The target is a HEPN domain-containing protein from Bacteroides fragilis.

Target sequence: MDKLKDKSDLNISAAEFMLEKNMYCSVCHPAYYSCLQLMKYYIKNKLDIDYEKQATDTSSTYHGDSHRYIITIIRQKLKESINKEVARVFDSQIKDLKNWRITSDYSHEDVNRDQCIDAIRIAKEIRKTITNNIKKQ

Starting nanobody, numbered sequentially like the target: EVQLVESGGGLVQTGDSLRLSCAASGSISNIDFMAWFRQAPGKQRELVARVNDDGNIYYADFAKVRFTISRDTAKQTVYLQMSSLRPEDTAVYYCAVARKDKMYWGQGTQVTVSS

Every structure and every effect on binding described here is a computed prediction, not a measurement.

True or false: Lys100Gln with Met103Leu would cost the starting binder some of its binding.

Prediction: False; it gains binding. Both changes are in CDR3. Gln100 keeps the lysine's hydrogen bond to the backbone of the target's His63 and also rests against Asp65 in the same loop. Leu103 lies against the target's Tyr106, as methionine did. The added contact may help, but neither change is tested alone. This candidate becomes the reference, the best design so far and the base for further changes.

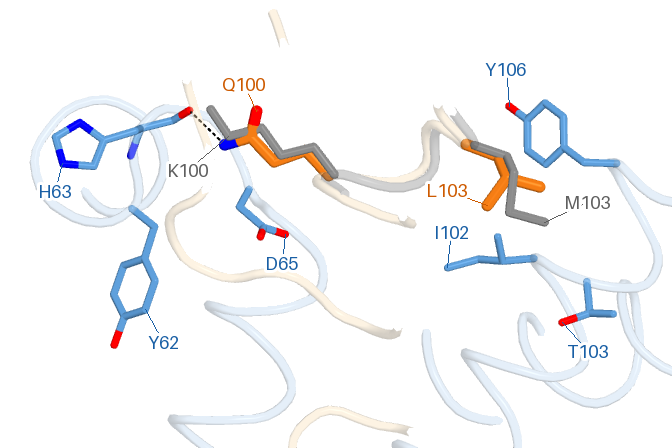
Lys100Gln and Met103Leu near the target's His63, Asp65 and Tyr106, with old side chains in gray, new ones in orange and target residues in blue. Each close-up shows one of several predicted models, with close polar atoms joined by dashes; the text counts only contacts that most of the models share.

Would Asp32Gln with Phe33Thr count as affinity maturation?

Prediction: No, it erodes affinity sharply, and no reliable bound arrangement emerges. In the reference's CDR1, Asp32 forms a salt bridge with the target's Lys98, while Phe33 sits against its Asn99 and Ile102. Glutamine has no charge to offer the lysine, and threonine covers much less surface than an aromatic ring. Either loss could be responsible.

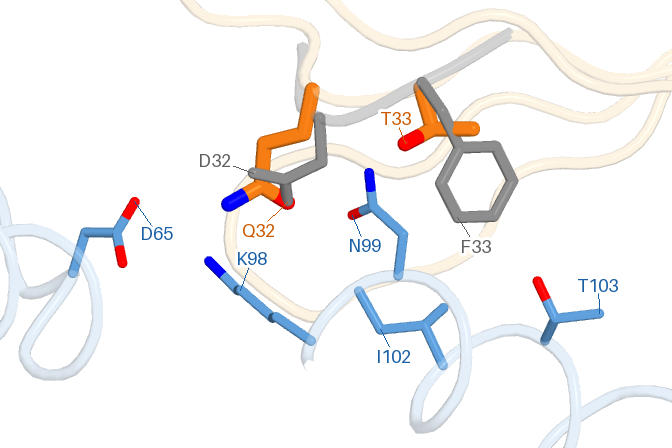
Asp32Gln and Phe33Thr laid onto the reference pose, beside the target's Lys98, Asn99 and Ile102.

How does the Arg50Ala candidate fare against the reference?

Prediction: It fares far worse. Arg50, in CDR2, holds several helical residues of the target at once: it pairs with Asp96, lies along Asn99 and Trp100, and hydrogen-bonds to Thr103. Alanine has neither the reach nor the polar tip for this, which probably explains why the model cannot place the binder with confidence.

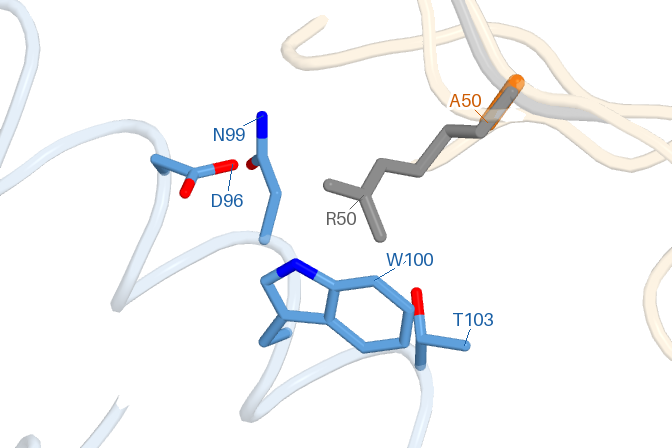
Arg50Ala laid onto the reference pose, with the target's Asp96, Asn99, Trp100 and Thr103.

Is the Lys102Pro candidate likely to gain or lose affinity?

Prediction: Likely to lose it. This CDR3 position only grazes the target's Tyr106, whether it holds lysine or proline, so its own contacts don't explain the result. Elsewhere, the binder's Tyr58 loses a hydrogen bond to the target's Gln115. Proline restricts the backbone and may subtly alter how the loop sits.

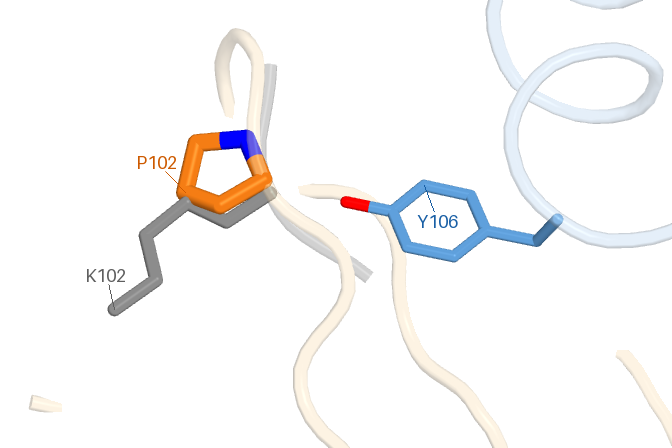
Lys102Pro next to the target's Tyr106.

What does Phe33Leu with Asp101Asn do to affinity?

Prediction: It lowers it greatly, leaving no convincing pose. In the reference, CDR3's Asp101 leans on the target's His67 and forms a salt bridge with its Arg101. Asparagine is similar in shape but neutral. Leucine at binder position 33 stays hydrophobic but gives up the flat ring that meets the target's Asn99 and Ile102. The two effects cannot be separated.

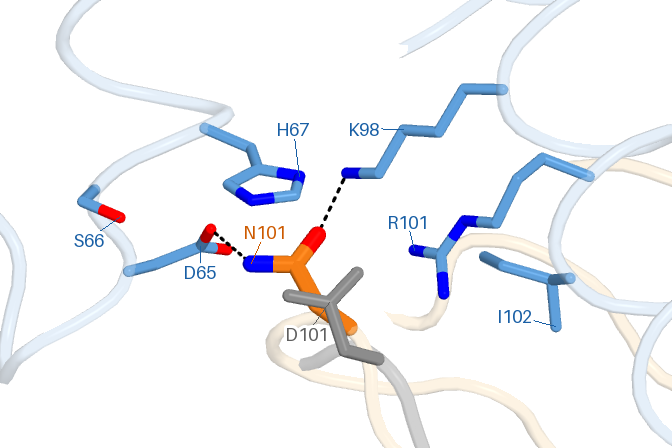
Asp101Asn among the target's His67, Lys98 and Arg101.

Does Asn30Arg with Leu103Met reduce binding?

Prediction: Yes, it reduces it. Asn30, in CDR1, touches the target's Arg68. Arginine keeps that contact but brings two positive charges close together, a plausible penalty. Met103 restores the starting residue and still meets the target's Tyr106, although the reversal could also be giving back some of the earlier gain.

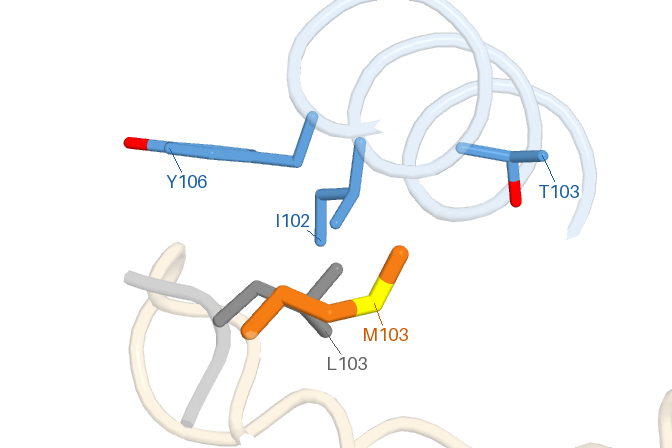
Leu103Met beside the target's Ile102, Thr103 and Tyr106.

True or false: Ser29Asp with Gln100Glu would weaken the binder's hold on the target.

Prediction: True, binding is lost to a clear degree. Position 29, in CDR1, has no stable contact with the target before or after. Glu100 loses glutamine's hydrogen bond to the target's His63 backbone and only brushes Asp65. Glutamate lacks the amide's hydrogen-bond donor and carries the same charge as Asp65, making it the likelier cause.

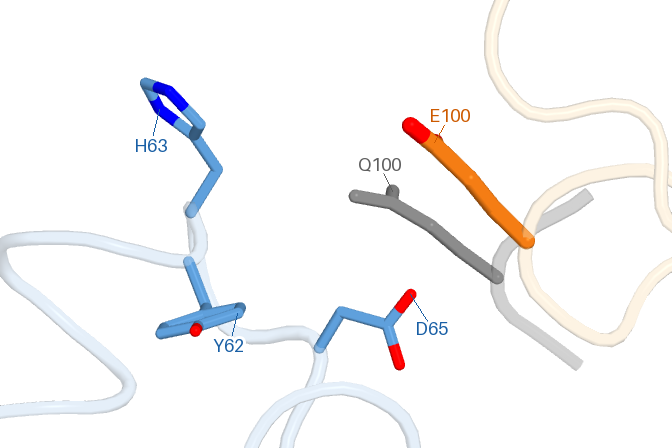
Gln100Glu by the target's Tyr62, His63 and Asp65.

Would Arg50Tyr be considered an affinity-maturing change?

Prediction: No, affinity falls steeply, and the binder finds no dependable pose. Tyrosine is large and can hydrogen-bond, but its rigid, neutral ring cannot reproduce arginine's salt bridge to the target's Asp96 and may fit poorly along Asn99 and Trp100. Bulk alone does not seem to be what this position needs.

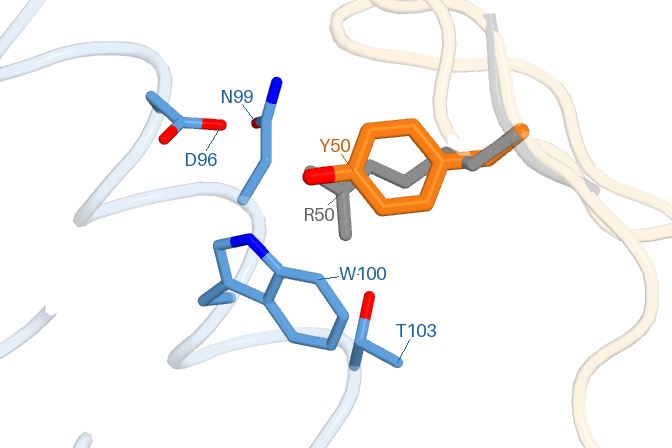
Arg50Tyr laid onto the reference pose, facing the target's Asp96, Asn99, Trp100 and Thr103.

How does the Ala98Val candidate compare with the reference?

Prediction: It fares much worse. Ala98, in CDR3, sits against the target's Ile102. Valine might seem a good hydrophobic partner for isoleucine, yet no trustworthy complex results. The likely reading is that the space is already tight and cannot take a branched side chain.

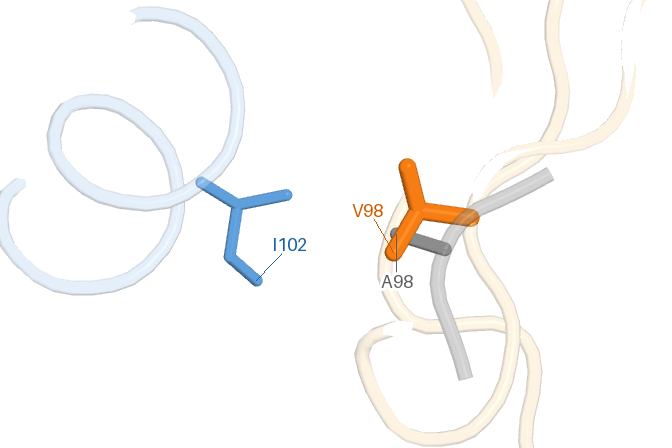
Ala98Val against the target's Ile102.

Is a candidate with Arg50Thr and Leu103Gln likely to gain or lose affinity?

Prediction: Likely to lose a great deal, with the pose left uncertain. Threonine is too short to span the target's Asp96 and Thr103 as arginine does, and glutamine puts a polar group where leucine meets the target's Tyr106. The earlier results at position 50 suggest that losing arginine is enough, so this says little about Gln103.

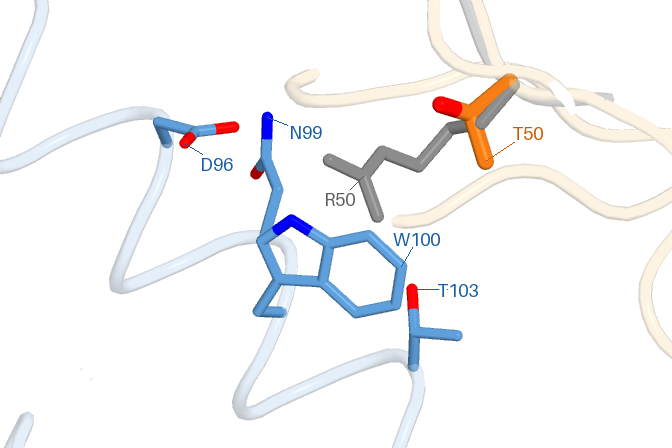
Arg50Thr laid onto the reference pose, near the target's Asp96, Asn99, Trp100 and Thr103.

What does Tyr58His do to affinity?

Prediction: It leaves it about unchanged. Tyr58, in CDR2, rests on the target's Trp100 and Gln115 and hydrogen-bonds to the latter. Histidine keeps only the Trp100 contact. A smaller ring apparently suffices, and the Gln115 bond looks dispensable, which also makes it a weak explanation for the Lys102Pro result. The reference keeps its tyrosine.

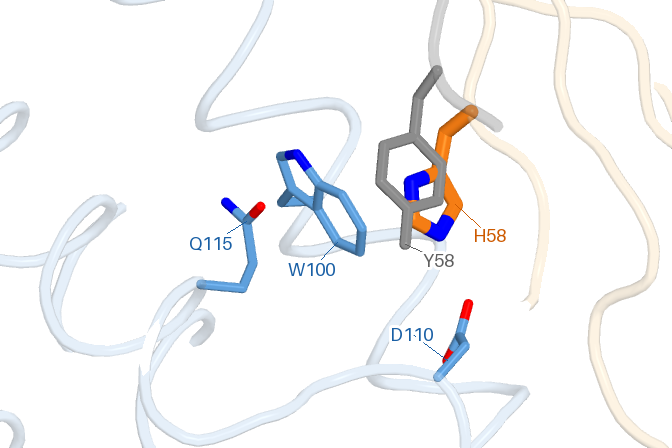
Tyr58His with the target's Trp100, Asp110 and Gln115.

Does Asp101Leu with Leu103Asp reduce binding?

Prediction: Yes, severely, and no credible pose remains. Leucine cannot replace the salt bridge between the binder's Asp101 and the target's Arg101. Meanwhile, Asp103 puts a charge where a hydrophobic side chain lay on the target's Tyr106. Both look like chemical mismatches, though their shares of the loss are unknown.

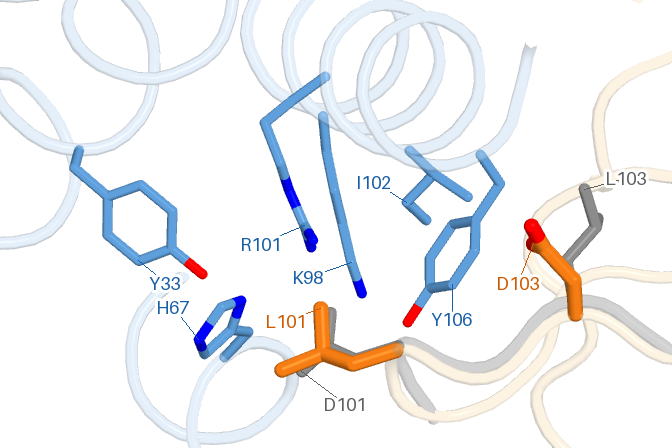
Asp101Leu and Leu103Asp laid onto the reference pose, with the target's His67, Arg101 and Tyr106.

True or false: Asp101Glu would cost the binder some of its binding.

Prediction: False; it gains binding. Glutamate keeps the negative charge and extends it by one carbon. It still rests on the target's His67 and now hydrogen-bonds to it as well. Its salt bridge is with the target's Lys98, which it also lies against, while the link to Arg101 becomes a backbone hydrogen bond. The extra reach seems to outweigh the nearby like charge of the target's Asp65. This candidate becomes the reference.

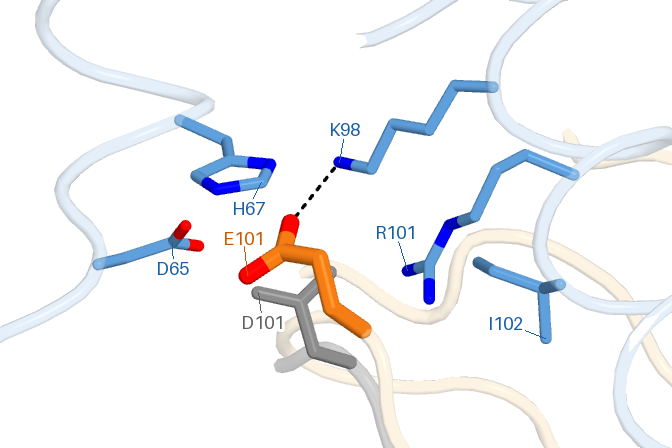
Asp101Glu among the target's Asp65, His67, Lys98 and Arg101.

Would Ser29Asp with Asp54Leu count as affinity maturation?

Prediction: Yes, it matures affinity by a wide margin. Position 29 again makes no lasting contact. In CDR2, Asp54 had none either, but Leu54 settles against Asp91, Ser92 and Lys95 on a target helix. Although these residues are polar, their carbon atoms offer leucine a surface, and removing an acid near Asp91 may help too.

Other contacts appear alongside it. The binder's Asp53 forms a salt bridge with the target's Lys95, its Asn56 hydrogen-bonds to Ser92, and its Asp32 rests against Lys98. Leu54 is the probable driver, though it is not tested alone. Both changes enter the reference.

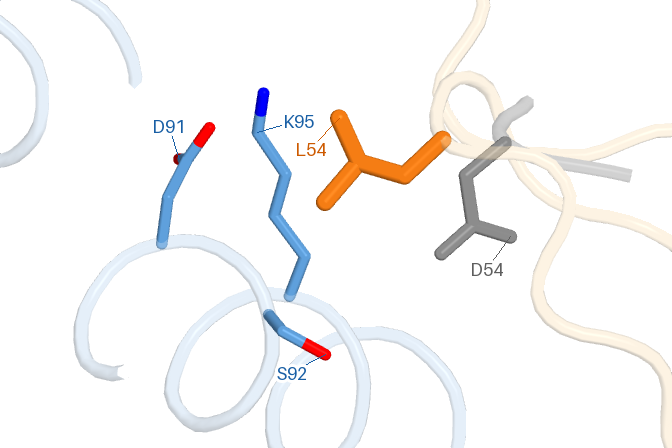
Asp54Leu beside the target's Asp91, Ser92 and Lys95.

How does a candidate with Asn30Tyr and Arg50Glu fare against the reference?

Prediction: It fares far worse, and the binder docks differently. In the current reference, Arg50 lies along the target's Asn99 and Trp100 and hydrogen-bonds to Thr103. Glu50 instead pairs with the target's Arg68, which Asn30 used to touch, and Tyr30 has no consistent partner. The new salt bridge belongs to another pose and evidently does not make up for what is lost.

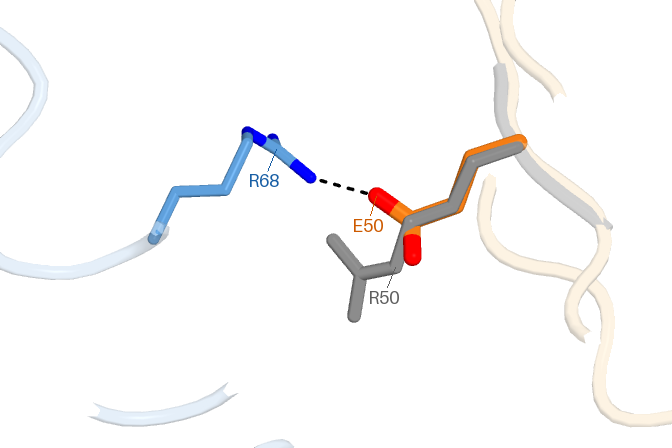
Arg50Glu and the target's Arg68, with the reference binder laid onto the new pose.

Is a candidate with Asn52Leu and Tyr58Ser likely to gain or lose affinity?

Prediction: Likely to lose it heavily, with no well-defined complex. Both changes are in CDR2. Leucine's side chain cannot make Asn52's hydrogen bond to the target's Asn99. Serine removes the ring that meets the target's Trp100, a contact that histidine preserved. Either or both could matter.

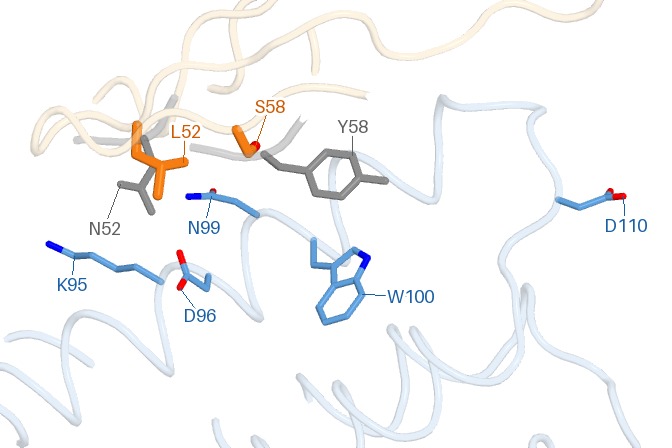
Asn52Leu and Tyr58Ser near the target's Asn99 and Trp100.

What does Asn30Gln with Arg50Met do to affinity?

Prediction: It lowers it drastically, and the binder's placement becomes unreliable. Glutamine is a mild extension of Asn30, which touches the target's Arg68. Methionine mimics arginine's long, flexible stem but lacks the charged tip that hydrogen-bonds to the target's Thr103. Given the other replacements at position 50, this is the more probable cause.

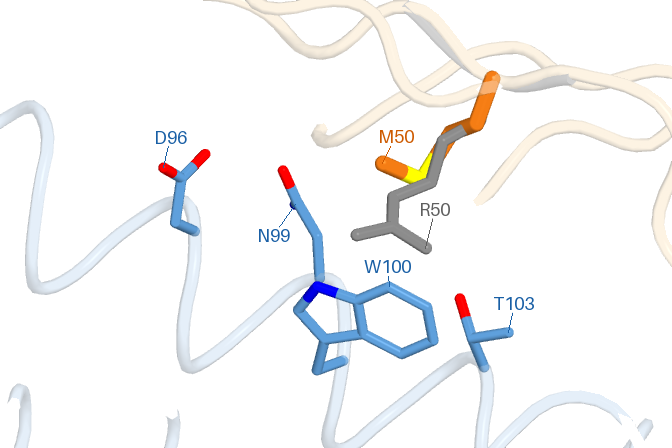
Arg50Met laid onto the reference pose, by the target's Asp96, Asn99, Trp100 and Thr103.

The best design overall carries Ser29Asp, Asp54Leu, Lys100Gln, Asp101Glu and Met103Leu. It is predicted to bind far better than the starting nanobody, with a confidently modelled interface.

Final sequence: EVQLVESGGGLVQTGDSLRLSCAASGSIDNIDFMAWFRQAPGKQRELVARVNDLGNIYYADFAKVRFTISRDTAKQTVYLQMSSLRPEDTAVYYCAVARQEKLYWGQGTQVTVSS

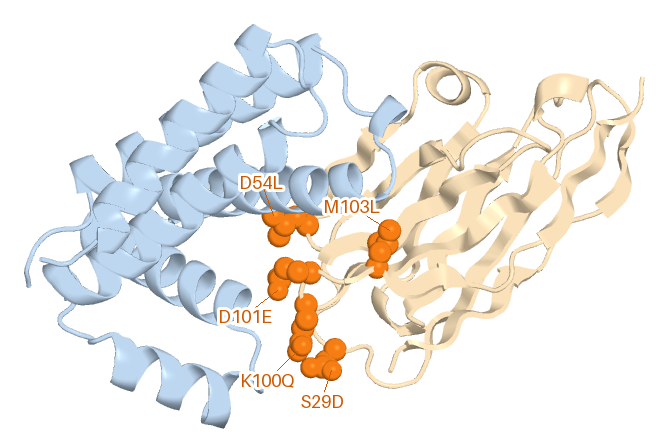
The final complex, with the target in pale blue, the binder in pale orange and side chains that differ from the start as orange spheres.

The predictions favor a binder that covers the target's helical stretch from Asp91 to Tyr106. Arginine at binder position 50 is the clearest requirement, as every candidate without it does far worse. Its salt bridge to the target's Asp96 is absent from the final model, so its fit along Asn99 and Trp100 and its bond to Thr103 may matter as much as its charge. Binder position 98 favors a small alanine against the target's Ile102, and position 101 favors glutamate, which reaches the target's His67 and Lys98.

Evidence from paired changes also supports leucine at binder position 54, against the target's Asp91, Ser92 and Lys95, neutral glutamine at 100 beside Asp65, and a hydrophobic residue at 103 on Tyr106. It argues for keeping the binder's Asp32 opposite the target's Lys98, Phe33 on Asn99 and Ile102, and Asn52 bonded to Asn99. Binder position 58 accepts either tyrosine or histidine against the target's Trp100.

The predictions disfavor valine at binder position 98 and proline at 102. Less conclusively, they warn against removing the acid at 101, adding one at 100 or 103, or placing a positive charge at 30 beside the target's Arg68.